Client: How does a nanobody grip a surface that mixes exposed aromatic rings with charges of both signs? That is the problem at this site on a DUF3795 domain-containing protein from Erysipelotrichaceae.

The target is: MNEKDVIENVGRCGKICTFCKDAAFCRGCGSTSAECAKHLTREGCYQYHCSKQKGLAGCWECDDAPCDMDVFSKDNNIRYRAFVRFAKYEGVEELGKCVFQNMIHGIRYGEGKDYDQFDSEEKVVQLLTKHYLSDD

The starting nanobody is: QVQLAETGGGLVQPGGARTLSCAASESISNIYKIGWYRQAPGKPRELVAEITNNGRTKYGDSLKGRFTISRDNAANTVNLQMNNLAPEDTALYYCNAVSLRSEEWVDYWGQGTQVTVSS

Predicted structure:
Amino acid sequence: MNEKDVIENVGRCGKICTFCKDAAFCRGCGSTSAECAKHLTREGCYQYHCSKQKGLAGCWECDDAPCDMDVFSKDNNIRYRAFVRFAKYEGVEELGKCVFQNMIHGIRYGEGKDYDQFDSEEKVVQLLTKHYLSDD
Amino acid sequence: QVQLAETGGGLVQPGGARTLSCAASESISNIYKIGWYRQAPGKPRELVAEITNNGRTKYGDSLKGRFTISRDNAANTVNLQMNNLAPEDTALYYCNAVSLRSEEWVDYWGQGTQVTVSS
């Protein structure tokens, strides 16, 4: 797995599909196959459907993101709200680079792990940007 | 809430050098991006240089090579080294900080420090 794989597999909501628990059989909604395990479930994925109907590449192009829907619900999803705010500000490639550098430095991506230990979006962004020290 | 204080301005001879320093009221490691902007009378404010908390830099057009931005975590400052100064570099230089606060990207500005390059 390299940096390009991470950048090219950021899902429409800002999730890093390369590190998704379902990555073995799910290519993510940001890939050329455009299939996401969450989108194909009974519950579906608001972000996939909404961004596709709006003709956007992802929620980072949406003026309303982070909305209070599904992936961006304020109660349980501070990490993904912070990720999409960062991607809107710096671009989705920069988000991918930050996550890749953190992975190299031993930061655990998984839900409930290192990115989910904070009670504010500010602190998530502080962790997100901790190890990305070069402009590639 | 972030307070920024610029120092190092003043009068300088053409061809001379000067270092500007921006001190922050919080740890600069907790501020996403700090940079320098300048504004000459009657002209729009323009980017001089910026540096992120992870060390990425960006410079205004034609300033890279003459101007260098750096972080000094021990002093809690962001510094701008300006070399080979010319009259067109005369401006009010502002420190700017950007960080995500309370679910918003917030800009903070210093009061500015004057650099005057006399002919």

Consultant: It has to cover nonpolar patches while giving nearby charges a partner or access to water. All structures and binding effects here are computed, not measured. Numbering runs sequentially along each chain, not by an antibody scheme.

Client: If p.Thr57Ile/p.Val98Phe/p.Glu103Gln were the only difference from the starting nanobody, our baseline, would binding stay the same?

Consultant: No, it is predicted to fall sharply, with no reliable pose. In the baseline, Val98 rests against target Tyr89, Glu103 forms a salt bridge with target Arg85, and Thr57 has no steady contact. Crowding or the lost charge could matter, but the mutations can't be separated.

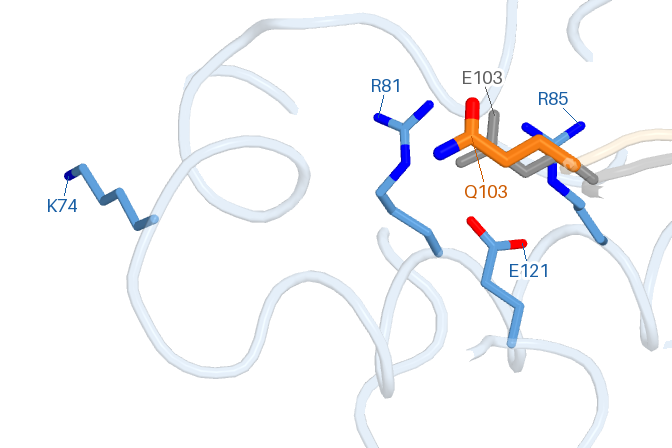
Position 103 with p.Glu103Gln near target Arg85 and Glu121, showing the old side chain gray, the new orange and target residues blue. Throughout, dashed lines are the polar contacts of just the one model drawn; a bond that most other predictions lack is treated as absent in the text.

Client: What would you expect from p.Glu103Arg?

Consultant: Expect weaker binding, and no dependable pose. Reversing the charge might suit target Glu121, but it probably turns attraction to target Arg85 into repulsion.

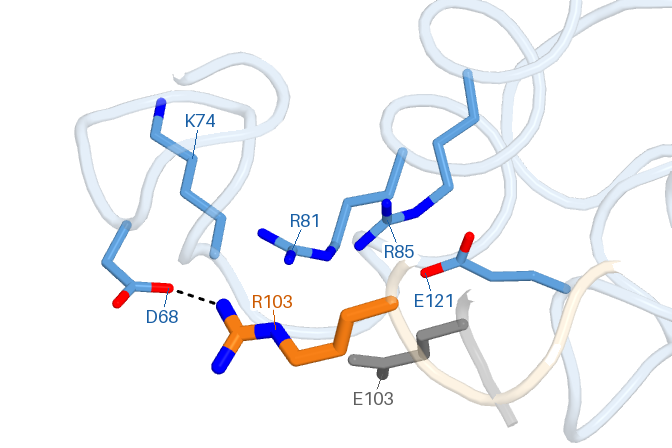
The p.Glu103Arg mutation among target Lys74, Arg81, Arg85 and Glu121.

Client: If we swap in p.Asn30Phe/p.Lys33Arg/p.Asn53Ser, does the binder hold on differently?

Consultant: Yes, its predicted hold weakens, and its placement becomes uncertain. Originally Asn30 touches target Gln126, while Lys33 and Asn53 hydrogen-bond to target Tyr89 and Thr129 respectively. Any of these changes could be responsible.

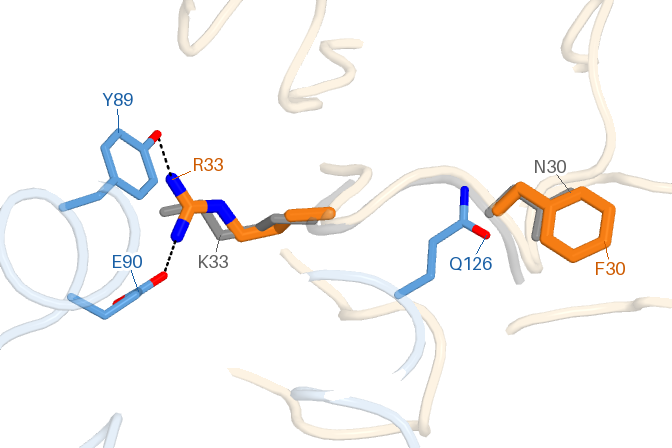
The p.Lys33Arg and p.Asn30Phe mutations with target Tyr89, Glu90 and Gln126.

Client: Would you keep or drop p.Arg56Lys?

Consultant: Keep it as the new baseline; predicted binding improves. Lysine gives up the salt bridge to target Glu94 but lies along the target's loop, adding Leu133 to Tyr132 and Ser134. Binder Asn54 gains a hydrogen bond to target Lys130's backbone, and binder Lys64 pairs with target Asp136, though Asn53 loses its bond. A closer fit to the loop may explain the gain.

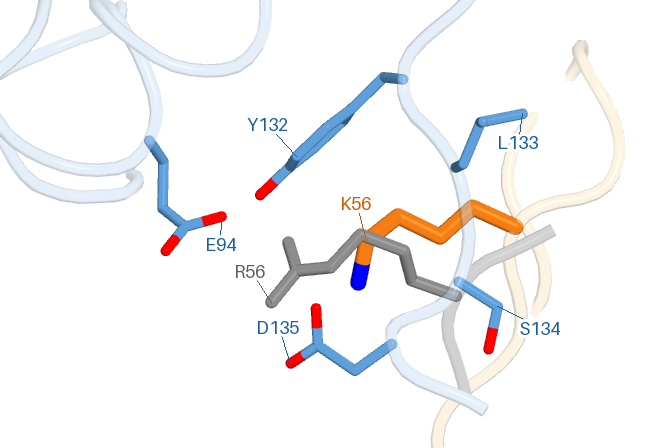
The p.Arg56Lys mutation beside target Glu94, Tyr132, Leu133 and Ser134.

Client: Assume p.Thr52Tyr/p.Lys56Arg/p.Glu103Gly is introduced. Is binding predicted to drop?

Consultant: No, it's predicted to rise, making this the baseline. Tyr52 grazes target Glu90, and the restored Arg56 covers target Tyr132 and Ser134. Gly103 keeps the backbone hydrogen bond to target Arg85 while shedding salt bridges to target Lys74, Arg81 and Arg85. Relieving repulsion from target Glu121 may compensate, but no single mutation can take the credit.

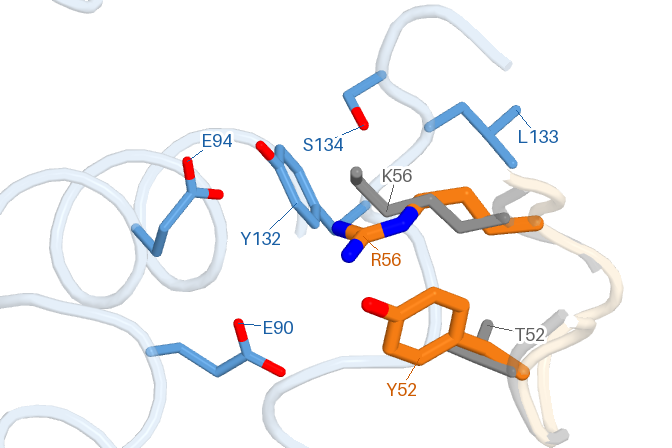
The p.Lys56Arg and p.Thr52Tyr mutations with target Glu90, Tyr132 and Ser134.

Client: With p.Tyr32Arg/p.Asn54Val/p.Arg56His as the only difference, would binding be unchanged?

Consultant: No, the model has it falling steeply, without a trustworthy pose. Baseline Tyr32 contacts target Phe86, Tyr89 and Val125 and hydrogen-bonds to target Glu90. Arginine plausibly suits that largely nonpolar patch poorly, valine lacks Asn54's hydrogen-bonding amide, and histidine has less reach than Arg56.

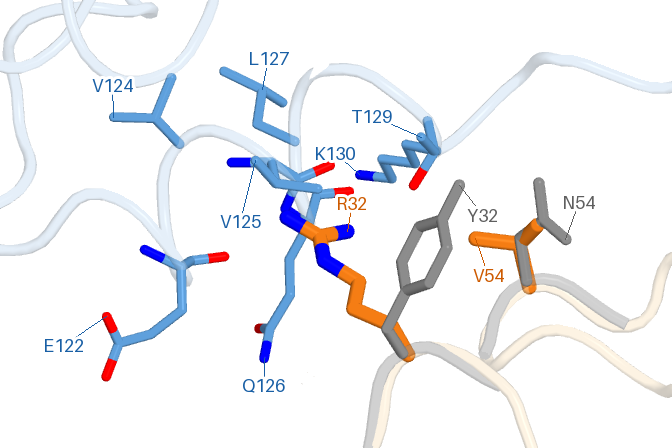
The p.Tyr32Arg and p.Asn54Val mutations, laid onto the baseline pose, near target Val125, Gln126 and Thr129.

Client: What should we expect with p.Tyr52Phe/p.Leu100Phe/p.Ser102Asp?

Consultant: Expect much weaker binding. Phe52 still only brushes target Glu90, and position 102 still has no steady partner. Phe100 adds target Arg85 and Val125 to leucine's contacts with Glu121 and Glu122, while binder Tyr32 trades target Tyr89 and Val125 for Thr129. The contacts don't identify a cause.

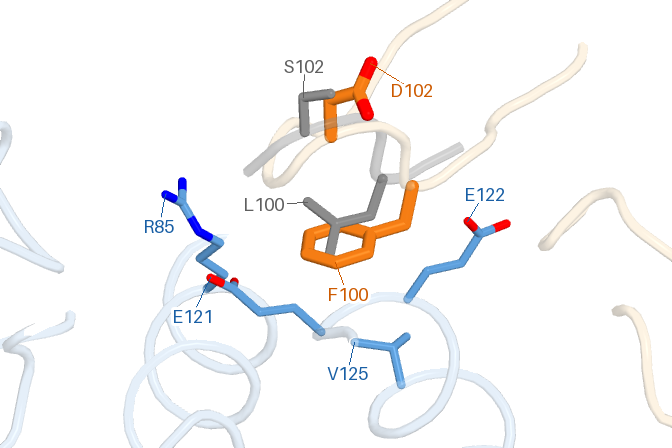
The p.Leu100Phe and p.Ser102Asp mutations near target Arg85, Glu121, Glu122 and Val125.

Client: Does swapping in p.Asn54Tyr/p.Glu104Ile change the hold?

Consultant: Yes, the predicted hold is far weaker. Asn54 hydrogen-bonds to the backbone of target Thr129 and Tyr132, whereas tyrosine merely leans on them. That seems likelier to matter than losing Glu104's faint contact with target Arg85, though neither is isolated.

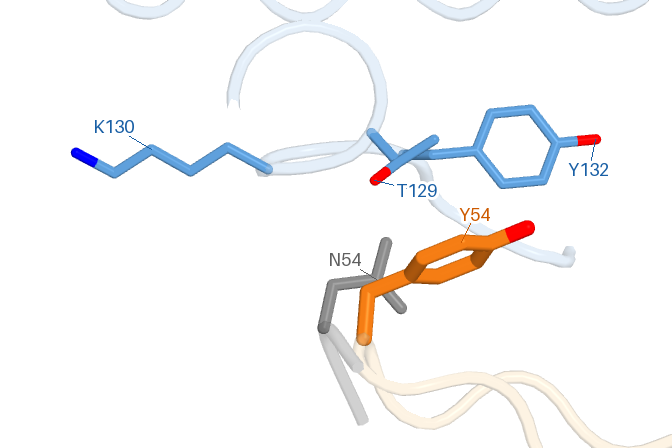
The p.Asn54Tyr mutation beside target Thr129, Lys130 and Tyr132.

Client: Keep or drop p.Asn30Lys/p.Tyr32Ser/p.Asn54Leu?

Consultant: Drop it; predicted binding suffers badly, and the nanobody sits differently. Ser32 hydrogen-bonds to target Glu90 but lacks the ring's packing. Leu54 loses the backbone bonds and only grazes target Glu90 and Gly91, while Lys30 has no steady contact. Keeping the Glu90 bond is apparently not enough.

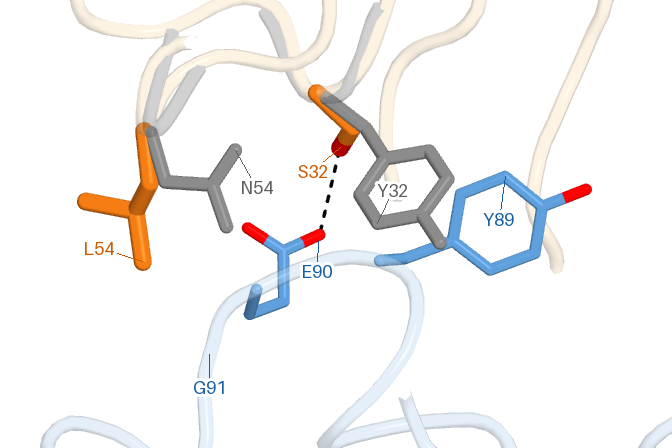
The p.Tyr32Ser and p.Asn54Leu mutations, with the old binder laid onto the new pose, near target Tyr89, Glu90 and Gly91.

Client: Assume p.Leu100Phe/p.Ser102Asp. Does predicted binding drop?

Consultant: Yes, heavily. Phe100 again spreads over target Arg85, Glu121, Glu122 and Val125, and Asp102 finds no steady partner. Since Tyr52 is intact, the earlier loss didn't require changing it.

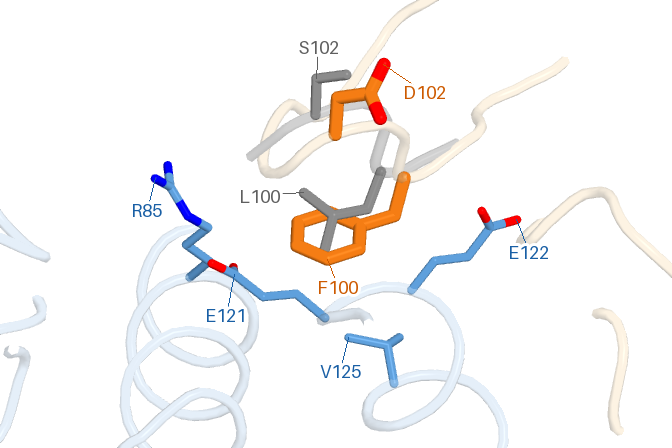
Target Arg85, Glu121, Glu122 and Val125 around p.Leu100Phe and p.Ser102Asp.

Client: If p.Leu100Phe were the sole difference, would binding stay the same?

Consultant: No, a large decrease is predicted even without Asp102. The ring makes the same broad contacts, while binder Tyr32 again leaves target Tyr89 and Val125 for Thr129. In this setting, the larger side chain may disturb its neighbors' fit.

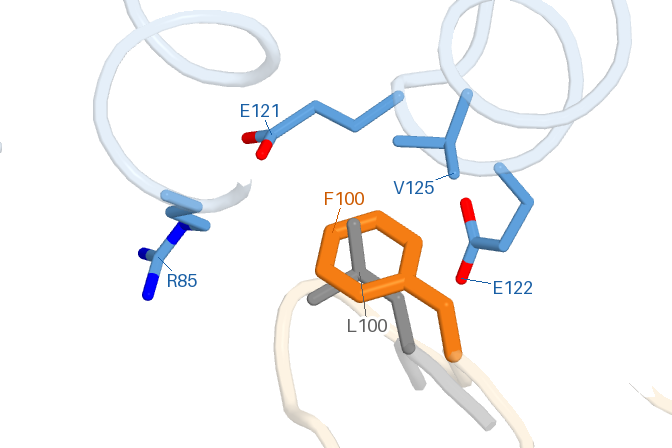
The p.Leu100Phe mutation facing target Arg85, Glu121, Glu122 and Val125.

Client: What would you expect from p.Leu100Phe/p.Gly103Glu?

Consultant: Expect far weaker binding. Glu103 restores the salt bridge to target Arg85, but also the like charge beside target Glu121. Binder Tyr32 again loses target Val125. The glutamate doesn't rescue Phe100.

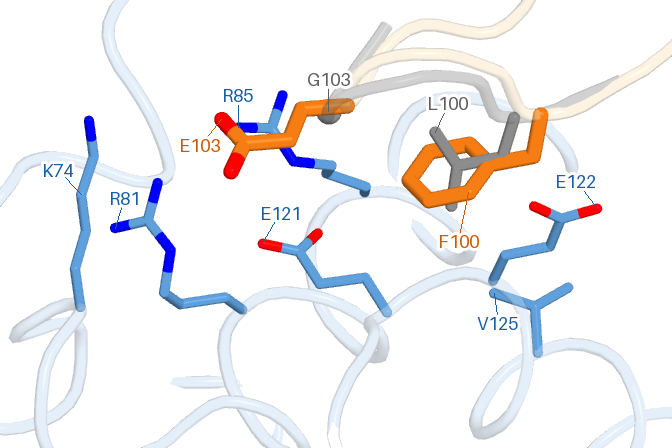
The p.Leu100Phe and p.Gly103Glu mutations among target Arg85, Glu121, Glu122 and Val125.

Client: If we swap in p.Ser99Thr/p.Leu100Phe, is the hold any different?

Consultant: Yes, it's predicted to hold better, and this candidate becomes the baseline. Phe100 touches the same target residues as in the previous candidate. Binder Lys33 gains a salt bridge to target Glu90 and Arg56 reaches target Leu133, though Tyr32 loses target Tyr89. Thr99 makes the difference from Phe100 alone, yet has no steady target contact. Its branched side chain may shape CDR3 to accommodate the ring, but that is an inference.

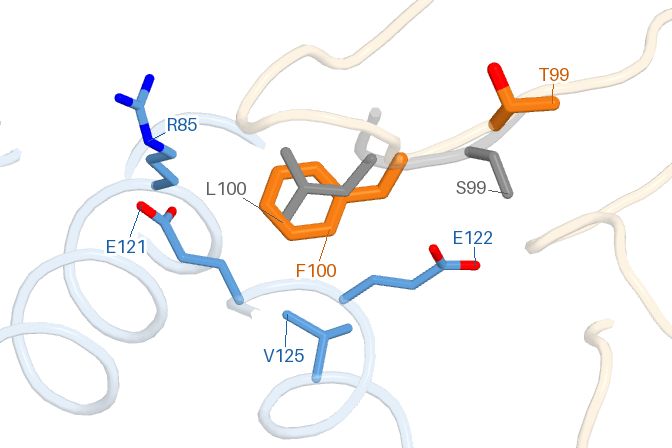
The p.Leu100Phe and p.Ser99Thr mutations with target Arg85, Glu121, Glu122 and Val125.

Client: Would you keep p.Trp105Val?

Consultant: Drop it; computed binding is much worse, with no convincing pose. Trp105 lies against target Phe86 and Tyr89 and hydrogen-bonds to target Arg85's backbone. Valine offers neither the broad ring nor its hydrogen-bond donor.

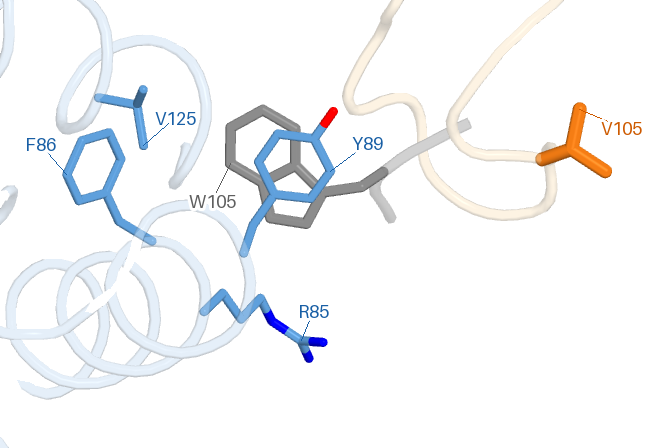
The p.Trp105Val mutation, laid onto the baseline pose, near target Arg85, Phe86 and Tyr89.

Client: Assume p.Phe100Ala/p.Gly103Asn. Is a drop predicted?

Consultant: Yes, a large one. Ala100 just brushes target Glu122, probably leaving the ring's patch underfilled. Asn103 keeps the backbone bond to target Arg85 and touches target Glu121, but binder Trp105 loses its hydrogen bond. Either mutation could contribute.

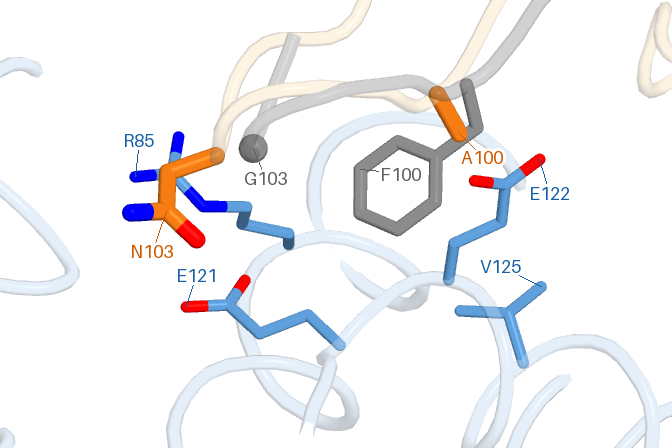
The p.Phe100Ala and p.Gly103Asn mutations near target Arg85, Glu121, Glu122 and Val125.

Client: If only p.Lys58Arg/p.Val98Tyr/p.Trp105Tyr differed, would binding be the same?

Consultant: No, it's predicted to fall sharply, with no settled pose. Baseline Lys58 only skims target Asp135, so suspicion falls on the positions beside target Tyr89. Tyrosine may be too bulky at 98 and a poor stand-in for the indole at 105.

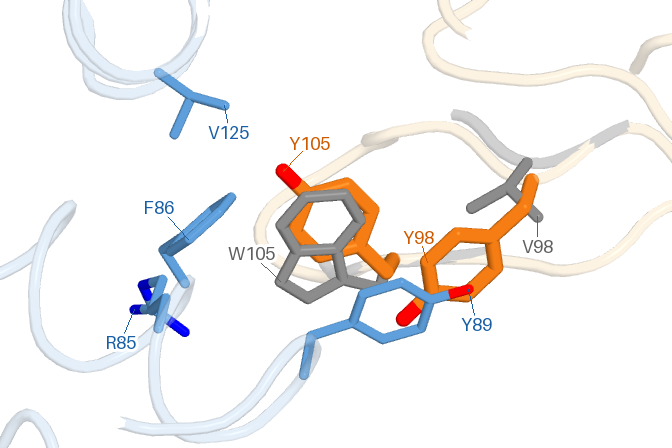
The p.Trp105Tyr and p.Val98Tyr mutations, laid onto the baseline pose, near target Arg85, Phe86 and Tyr89.

Client: What would you expect from p.Trp105Ser?

Consultant: Expect much weaker binding. Serine has no steady target contact. Binder Phe100 picks up target Phe86 and Tyr89, but Asn54 loses its bond to target Tyr132 and Arg56 its salt bridge to target Asp135. This suggests the tryptophan helps position the whole interface.

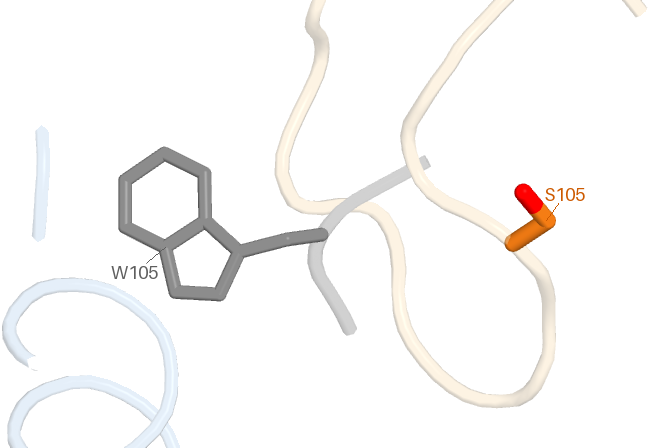
The p.Trp105Ser mutation, with the old binder laid onto the new pose and no target residue close enough to draw.

Client: Which candidate is best overall?

Consultant: The one carrying p.Thr52Tyr/p.Ser99Thr/p.Leu100Phe/p.Glu103Gly. It is predicted to bind far better than the start, with a confidently modelled interface.

Its sequence is: QVQLAETGGGLVQPGGARTLSCAASESISNIYKIGWYRQAPGKPRELVAEIYNNGRTKYGDSLKGRFTISRDNAANTVNLQMNNLAPEDTALYYCNAVTFRSGEWVDYWGQGTQVTVSS

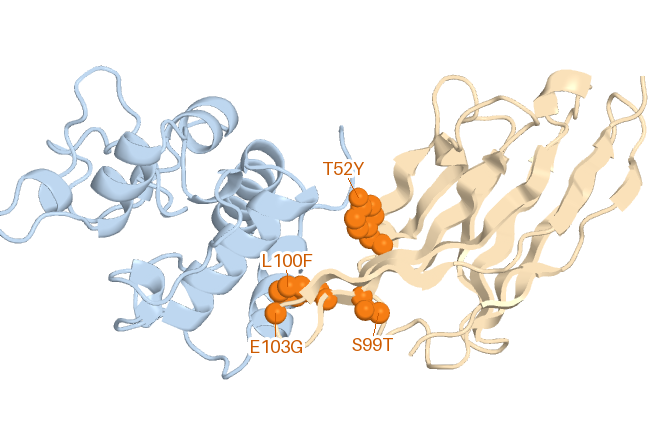
The final complex, with the target pale blue, the binder pale orange and side chains differing from the start as orange spheres.

Client: So what does this target want from a binder?

Consultant: The predictions favor Trp105 against target Phe86 and Tyr89, with compact Val98 alongside. They favor Tyr32 and Lys33 engaging target Glu90, Asn54 bonding to the backbone of target Thr129 and Tyr132, and a long positive side chain at 56 along the loop. Phe100 suits the patch around target Val125, but only with Thr99 among these candidates. Glycine at 103 suffices for the backbone bond to target Arg85.

They argue against shrinking Trp105 or putting arginine at 103. Less certainly, because those mutations come in groups, avoid rings at 98, losing the ring at 32, and replacing the amide at 54 with a hydrophobic side chain.